# Substitutions in an antibody Fv against Sm D3

A phenylalanine, next to a methionine in a helical stretch, marked the site on small nuclear ribonucleoprotein Sm D3 from Pichiaceae. The binder was an antibody Fv.

Target sequence: MGISVPIKLLNEAQGHIISLELNNGISYRGKLIEAEDNMNVQLKDVVVIGKDGSTQKASQVYIRGSQIQFFSLPEILVHAPMFETSKGQVSKKN

Starting design: VH: EVQLVQSGAEVKKPGASVKVSCKASGYNFTESVLHWVRQAPGQGLEWIGGILIIRDATKYRRKFQGRVTMTADTSTSTVYMELSSLRSEDTAVYYCTRLAPPTKPGGSAYWGQGTLVTVSS VL: DVQVTQSPSSLSASVGDRVTITCRSSQSLQNEYGLNLLSWYLHKPGKAPQLLIYGASNRASGVPDRFSGSGSGTDFTLTISSLQPEDFATYYCLQQSKAPVTFGQGTKVEIK

In silico complex, binder last:
């Protein structure tokens, strides 16, 4: 497994647009629909980016975790907890 | 290309306020966090606070609580830091920064050019 | 607040030396996702800080492979395997796992 992201963080990324790069240099960008404990993922509305920079679209892709070199996840998922005062707290706009 | 461009240097008297701007471009401003960090002459780096822009949520270092306000204007992709009740020890270069991304190999951090704020009587 | 303390505060070294700087946190920096959000910066007078390492061990874009980071929890290390002339600077660790964000006091690396 060439994966450097914790499974808990990957699960939190469900519903978000993510990117990933395979061991062979091909990249995928799409909405994460499902992540399995072994890092297999299903993406929707996908842009596939070849090693030469060419692009193709796919409606849905299933990718085995063993083929993934790394994920690129939304940074807000990692940083948002630092701005909360306690778990379960609702908006601070008030 | 990611850029953070800050407003120019300021000279202030003790007791005044200063408002420094930081205009961001080249990335998704709304879904990011921006931080303010300063360095006084001969001192190390000091975090002042940060803003999670999409939630308009701020955190400040305790020593600045009550004197600092950070705001964001999403229409201009600009963050502001206002520091009030200035003292001579507030003389420093103030940086806005987008600190490192969490997961991707080969990520980067981005820093504004710095804004010198001088407080003198 | 989480305190991060660097060791040593300064050191003298020659080009080609292996340099090790440590950063010790008063609390575990492992967040709820198991990530240690500990970064290392290089800082030279008159310039903005330059990111070297983030997430304890990830090398930033454009950073030479002589720089490496390791550690988890409370103990972290920056290693420069073969010091180069451009590496004489002040180094800071920074944690952003817990508010407030805190910097170490800095380690000045000087030419011997």
């Amino acid at each position: 497994m060439g994966i450097s992201v914790p499974i808990k963080l990957l699960n939190e990324a469900q519903g978000h647009i993510i990117s990933l790069e395979l061991n062979n240099g091909i990249s995928y960008r799409g909405k994460l629909i499902e992540a399995e404990d072994n890092m297999n993922v299903q993406l929707k509305d996908v842009v596939v980016i070849g090693k030469d920079g060419s692009t193709q679209k796919a409606s849905q892709v299933y990718i085995r975790g063993s083929q993934i070199q790394f994920f690129s996840l939304p940074e807000i998922l990692v940083h948002a907890p630092m701005f909360e005062t306690s778990k379960g707290q609702v908006s601070k706009k008030n | 290309e990611v850029q953070l461009v800050q407003s120019g240097a300021e000279v202030k008297k003790p007791g005044a306020s200063v408002k420094v701007s930081c205009k961001a471009s080249g990335y998704n401003f709304t879904e990011s966090v921006l931080h303010w960090v300063r360095q006084a002459p001969g001192q190390g780096l000091e975090w002042i606070g940060g803003i999670l822009i999409i939630r308009d949520a701020t955190k400040y270092r305790r020593k600045f609580q009550g004197r600092v306000t950070m705001t964001a204007d999403t229409s201009t992709s600009t963050v502001y830091m206002e520091l009030s009740s200035l003292r001579s020890e507030d003389t420093a270069v103030y940086y806005c920064t987008r600190l490192a991304p969490p997961t991707k190999p080969g990520g980067s951090a981005y820093w504004g050019q710095g804004t010198l704020v001088t407080v003198s009587s | 607040d989480v305190q991060v303390t660097q060791s040593p505060s300064s050191l003298s070294a020659s080009v080609g030396d292996r340099v090790t700087i440590t950063c010790r946190s008063s609390q575990s920096l492992q967040n709820e996702y198991g990530l240690n959000l500990l970064s290392w910066y290089l800082h030279k007078p008159g310039k903005a800080p330059q990111l070297l390492i983030y997430g304890a061990s990830n090398r930033a874009s454009g950073v030479p492979d002589r720089f490496s980071g390791s550690g988890s929890g409370t103990d972290f290390t920056l290693t420069i395997s073969s010091l180069q002339p451009e590496d004489f600077a002040t180094y800071y660790c920074l944690q952003q796992s817990k508010a407030p964000v805190t910097f170490g006091q800095g380690t000045k690396v000087e030419i011997k």

Numbering is sequential along each chain, and residues not labelled heavy-chain or light-chain belong to the target. In the starting model, heavy-chain Val33, Leu52 and Lys59 surrounded Phe83, and heavy-chain Arg98 formed a salt bridge with Glu75. The light chain covered Val78, Met82 and the helix bearing Lys8, Leu9 and Glu12. All structures and binding effects here were computed and would need testing by experiment.

Each mutant was compared with the working design, the best sequence up to that point.

## 1. Heavy-chain L52M/light-chain Q96N

Heavy-chain L52M/light-chain Q96N left predicted affinity about the same and was not kept. The flexible methionine retained leucine's contacts with Ala80 and Phe83 while trading Ile76 for His79. The shorter light-chain amide, like the original, only grazed His79 and Met82. Both substitutions apparently preserved the local chemistry.

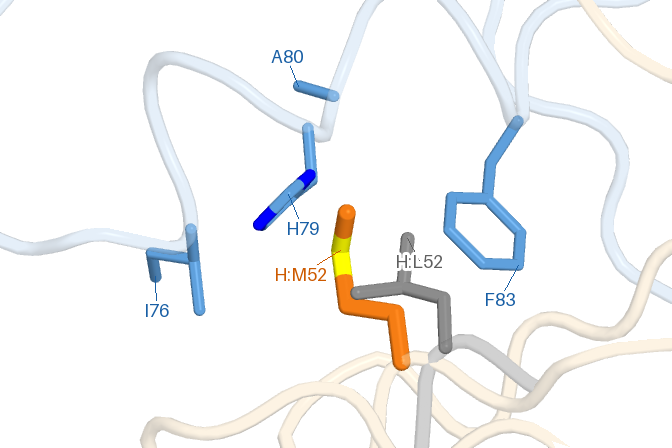
Heavy-chain L52M is shown with the old side chain gray, the new one orange, and target Ile76, His79, Ala80 and Phe83 blue. Only one of the repeated predictions is pictured each time, with dashes for its possible hydrogen bonds; some don't hold up in repeat predictions, and the text doesn't count them.

## 2. Heavy-chain G50Q/R98E

Heavy-chain G50Q/R98E was expected to reduce affinity sharply and was discarded. No reliable binding orientation emerged. The charge reversal would have set one carboxylate against another at Glu75, and glutamine may have crowded the space beside Phe83 that glycine left open. Either could have been responsible.

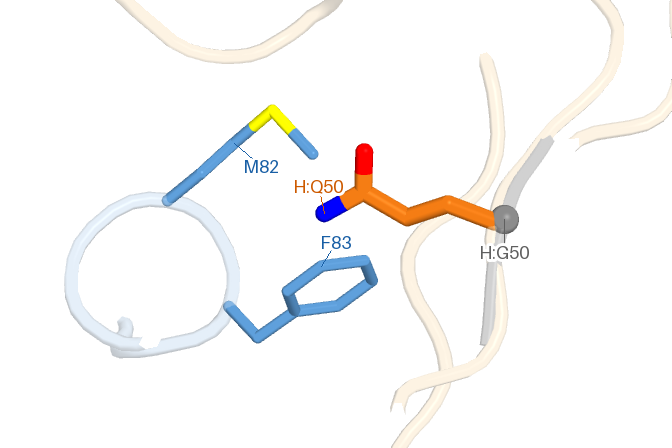
Heavy-chain G50Q is overlaid on the working design's pose beside target Met82 and Phe83.

## 3. Heavy-chain P101N

Heavy-chain P101N came out ahead in the prediction and became the working design. This CDR-H3 proline had made no consistent target contact, whereas asparagine lay against Glu75 and hydrogen-bonded to it. The pose also shifted, bringing heavy-chain Thr103 against Leu73 and Val78, with a main-chain hydrogen bond to Leu73. The benefit may therefore have come partly from reseating the loop.

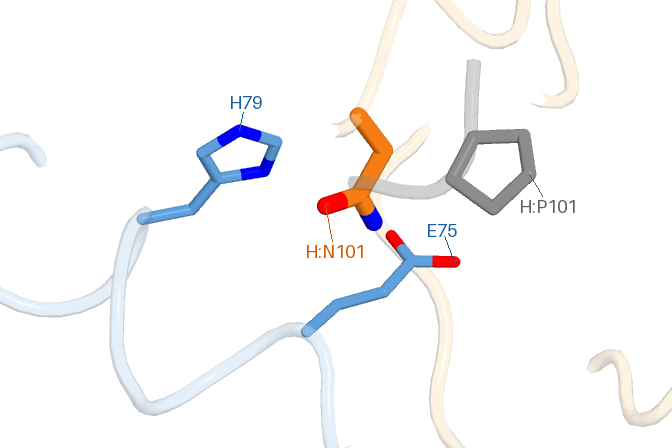
Heavy-chain P101N is shown with target Glu75 and His79.

## 4. Heavy-chain S32K/light-chain E32A

Heavy-chain S32K/light-chain E32A underperformed in silico and was dropped. Lysine formed a salt bridge with Glu75, which serine had scarcely reached. However, the pose moved, and the light-chain alanine lacked the backbone hydrogen bond that glutamate had made to Lys8. An added charge pair did not ensure a net gain.

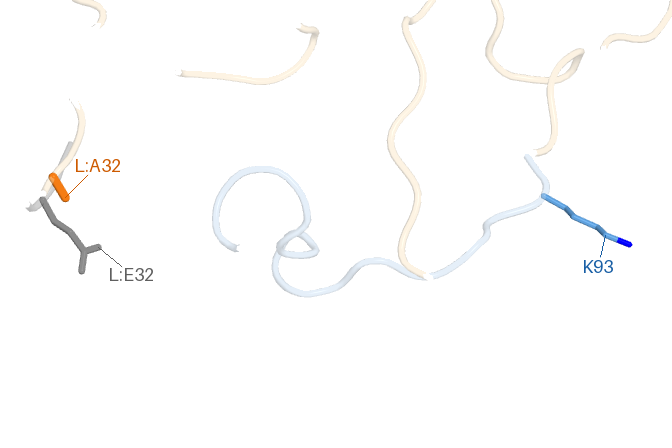
Light-chain E32A is shown with target Lys93.

## 5. Heavy-chain A57I/light-chain Y33K

For heavy-chain A57I/light-chain Y33K, the predicted effect was strongly negative, and the working design stood. The complex could not be modelled with confidence. The light-chain tyrosine had rested on Lys8, Leu9 and Glu12, so lysine plausibly sacrificed a broad aromatic contact. Isoleucine may also have been too bulky where alanine had met Phe83.

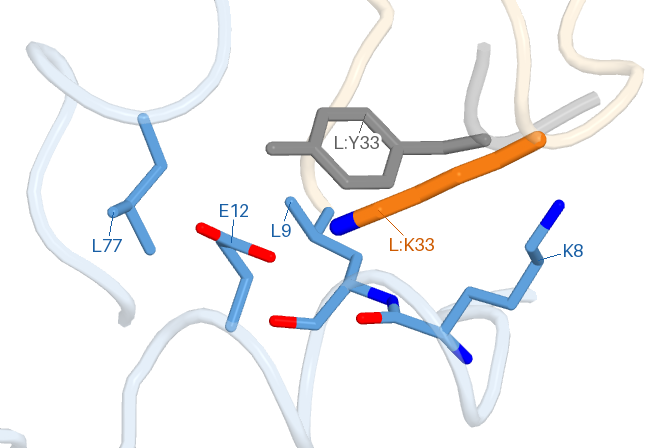
Light-chain Y33K is overlaid on the working design's pose near target Lys8, Leu9, Glu12 and Leu77.

## 6. Heavy-chain K104E

Heavy-chain K104E was computed to be favorable and was carried forward. Glutamate kept lysine's hydrogen bond to Ser72 but gave up its contacts with Glu75 and the Leu73 backbone. Nearby, heavy-chain Ala100 gained a backbone hydrogen bond to His79, while heavy-chain Asn101 lost its bond to Glu75. These exchanges did not clearly explain the improvement.

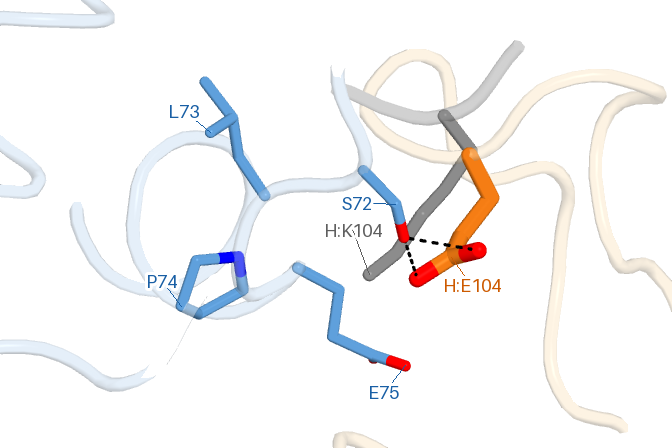
Heavy-chain K104E is shown with target Ser72, Leu73, Pro74 and Glu75.

## 7. Heavy-chain K59Y/light-chain S97L

Heavy-chain K59Y/light-chain S97L outperformed the working design in silico and replaced it. Tyrosine contacted Phe83, where lysine had touched both Met82 and Phe83. The light-chain leucine just reached Met82, whereas serine had lacked a stable contact. Heavy-chain Val33 also met Glu75, and heavy-chain Ala100 lost its bond to His79. Added nonpolar surface may have helped, but neither substitution was tested alone.

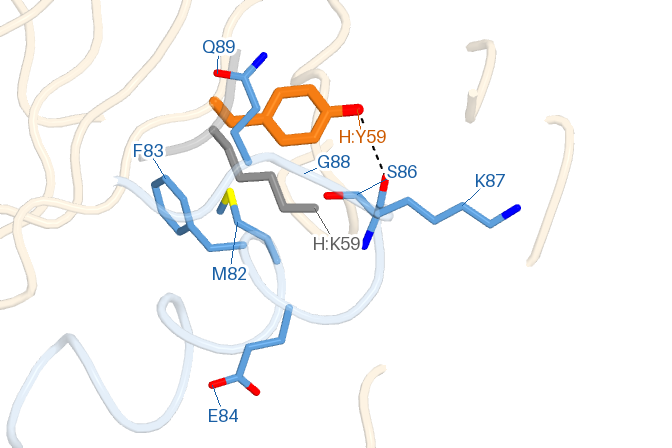
Heavy-chain K59Y is shown with target Met82, Phe83, Glu84 and nearby residues.

## 8. Heavy-chain Y59K/P102V

Heavy-chain Y59K/P102V was expected to enhance affinity, and both substitutions were adopted. The restored lysine touched Phe83 and hydrogen-bonded to the Glu84 backbone. Valine preserved proline's packing against Val78 and added a backbone hydrogen bond to His79, perhaps because removing the proline ring freed the main chain. Packing also spread elsewhere, with heavy-chain Pro105 reaching Phe71 and light-chain Tyr33 reaching Val78. The two substitutions' contributions could not be separated.

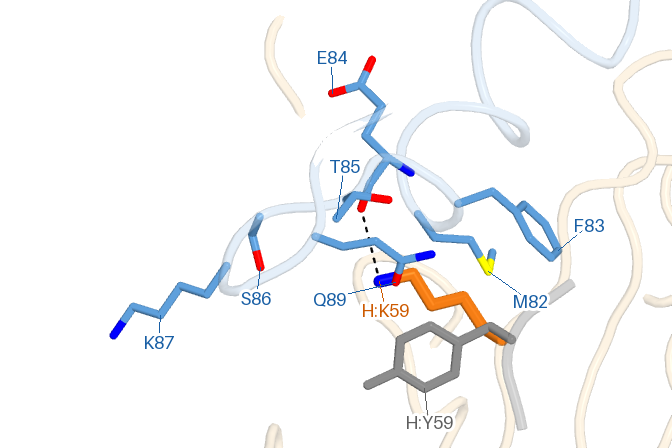
Heavy-chain Y59K is shown with target Met82, Phe83, Glu84, Thr85 and nearby residues.

## 9. Heavy-chain V33I/P105Y

Heavy-chain V33I/P105Y came out behind in the prediction and was set aside. Isoleucine met His79 and Phe83 as valine had. Tyrosine touched Ile3 and Phe70, whereas proline had lain along Phe70, Phe71 and Ser72, and heavy-chain Glu104 lost its hydrogen bond to Ser72. A poorer fit along this target strand was one plausible cause.

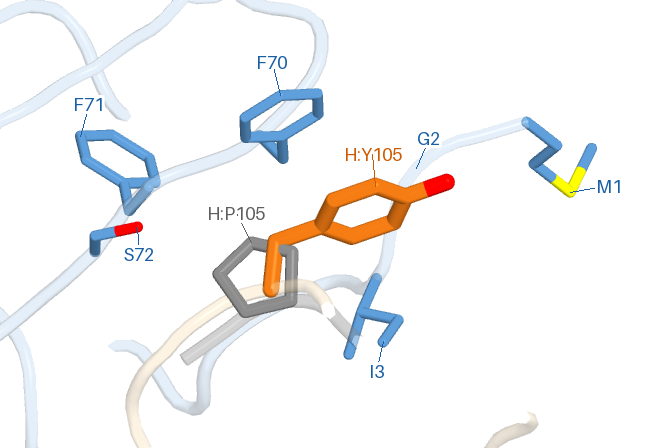
Heavy-chain P105Y is shown with target Met1 to Ile3 and Phe70 to Ser72.

## 10. Light-chain L37I/V101W

Light-chain L37I/V101W was computed to be highly unfavorable and was rejected. Isoleucine lost most of leucine's contact with Val78, while tryptophan reached His79 in addition to valine's partner, Met82. Heavy-chain contacts with His79, Ala80 and Glu84 disappeared as others formed, suggesting that the large ring, the altered branching or both had disturbed the fit.

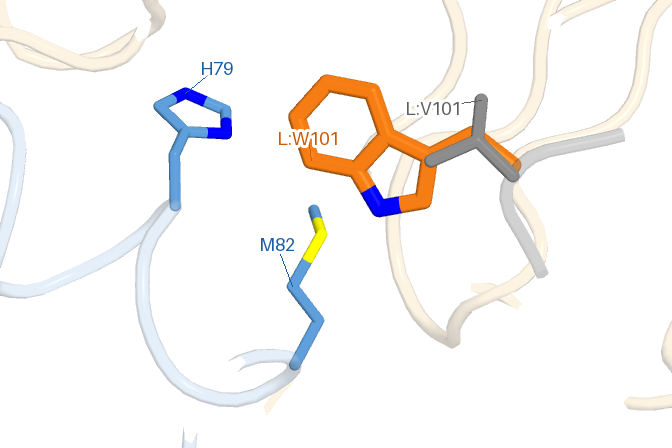
Light-chain V101W is shown with target His79 and Met82.

## 11. Heavy-chain T103W/light-chain Q96L

Heavy-chain T103W/light-chain Q96L fell far behind in the prediction and was not retained. Tryptophan spread onto Val5, Pro6 and Leu9, and leucine pressed on His79 and Met82 more closely than glutamine had. Yet both of threonine's hydrogen bonds to the Leu73 backbone vanished, as did neighboring CDR-H3 bonds to Ser72 and His79. Extra hydrophobic contact apparently could not replace that network.

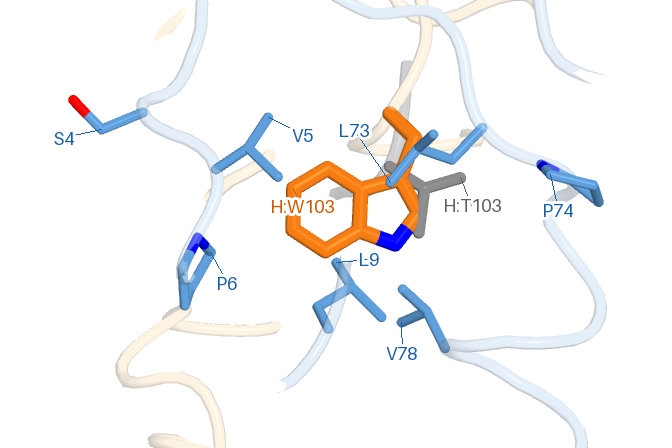
Heavy-chain T103W is shown among target residues including Val5, Pro6, Leu9, Leu73 and Val78.

## 12. Heavy-chain L99G/P105Y

Heavy-chain L99G/P105Y underperformed severely in silico, leaving the working design unchanged. Its placement on the target was uncertain. Tyrosine again replaced the proline that had lain along Phe70 to Ser72. The leucine had no persistent target contact, but the steeper decline than in mutant 9 suggested that it supported the shape of CDR-H3.

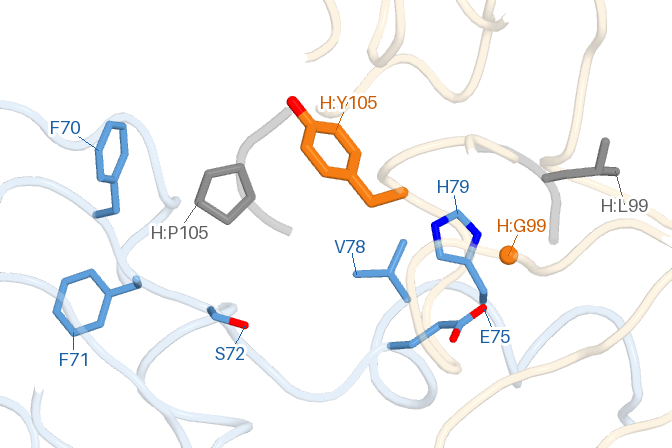
Heavy-chain L99G/P105Y is overlaid on the working design's pose with target Phe70 to Ser72, Glu75, Val78 and His79.

## 13. Heavy-chain N101G

The predicted effect of heavy-chain N101G was negative, so asparagine stayed. Glycine only brushed Glu75 and His79. Neighboring loop residues gained backbone hydrogen bonds to Glu75, but heavy-chain Arg98 lost its salt bridge and heavy-chain Val102 its bond to His79. By resting on Glu75, the asparagine side chain had probably helped align the loop.

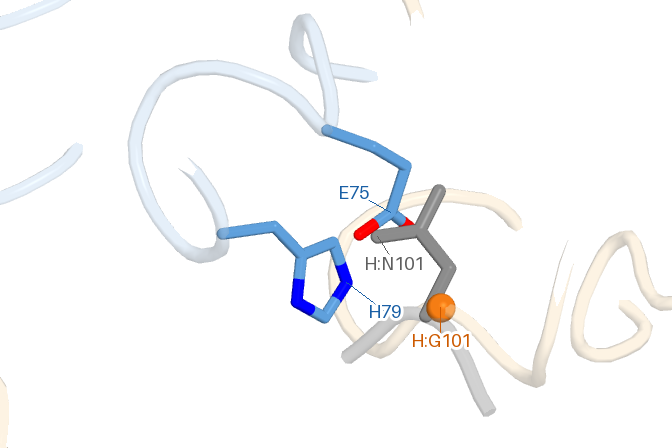
Heavy-chain N101G is shown with target Glu75 and His79.

## 14. Heavy-chain L52V/light-chain Y33I

Heavy-chain L52V/light-chain Y33I was expected to reduce affinity and was not adopted. Valine, though shorter than leucine, still reached Ala80 and Phe83. Isoleucine kept Lys8 and Leu9 but lost tyrosine's contacts with Glu12 and Val78. As in mutant 5, this suggested a role for the broad ring, although a second substitution again complicated the comparison.

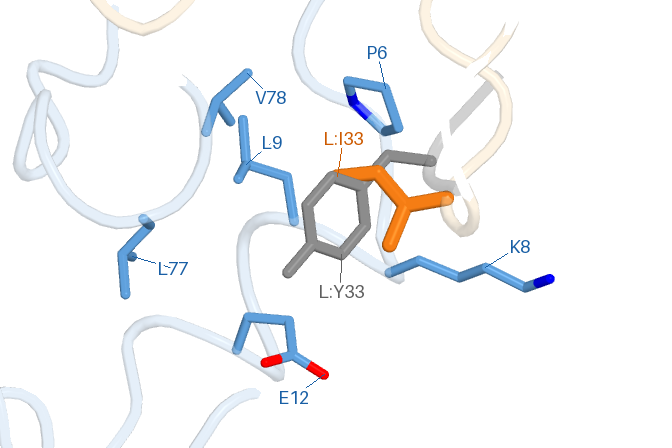
Light-chain Y33I is shown with target Pro6, Lys8, Leu9, Glu12, Leu77 and Val78.

## 15. Light-chain V101I

Light-chain V101I was computed to be roughly neutral, and valine was retained. Both side chains lay against Met82, so one extra carbon appeared to be tolerated. Light-chain Glu32 gained a backbone hydrogen bond to Lys8 without evident benefit.

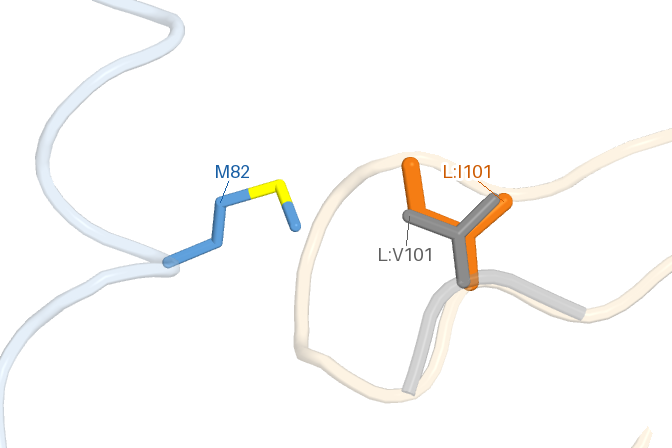
Light-chain V101I is shown with target Met82.

## The resulting design and the target's preferences

Mutant 8 was the best overall and came out far ahead of the start in the prediction. It carried heavy-chain P101N/P102V/K104E and light-chain S97L.

Final design: VH: EVQLVQSGAEVKKPGASVKVSCKASGYNFTESVLHWVRQAPGQGLEWIGGILIIRDATKYRRKFQGRVTMTADTSTSTVYMELSSLRSEDTAVYYCTRLANVTEPGGSAYWGQGTLVTVSS VL: DVQVTQSPSSLSASVGDRVTITCRSSQSLQNEYGLNLLSWYLHKPGKAPQLLIYGASNRASGVPDRFSGSGSGTDFTLTISSLQPEDFATYYCLQQLKAPVTFGQGTKVEIK

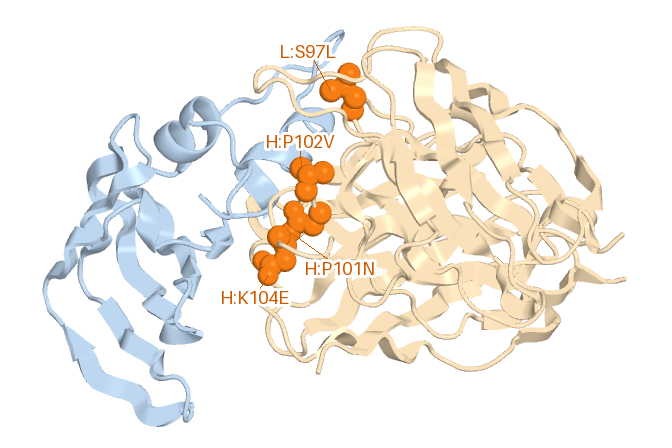
The final complex is shown with the target pale blue, the binder pale orange and side chains that differ from the start as orange spheres.

The predictions favored a CDR-H3 fitted closely along the target from Phe70 to His79. Heavy-chain Arg98 supplied a positive charge for Glu75, with the small amide of heavy-chain Asn101 alongside. Heavy-chain Val102 covered Val78, and heavy-chain Thr103 hydrogen-bonded to the Leu73 backbone. Glutamate was preferred to lysine at heavy-chain position 104, beside Ser72, and compact heavy-chain Pro105 lay on the strand.

Around this loop, the favored designs enclosed Phe83 with heavy-chain Val33, Leu52 and Lys59. They placed aromatic light-chain Tyr33 across Lys8, Leu9 and Glu12, light-chain Leu37 on Val78, and valine or isoleucine at light-chain position 101 against Met82.

The predictions disfavored mutants with glycine or large aromatics at the tested CDR-H3 positions, an acid replacing heavy-chain Arg98, tryptophan against Met82, or loss of light-chain Tyr33. Most of these cautions rested on paired substitutions, but together they pointed toward preserving close fit and backbone hydrogen bonds over adding bulk.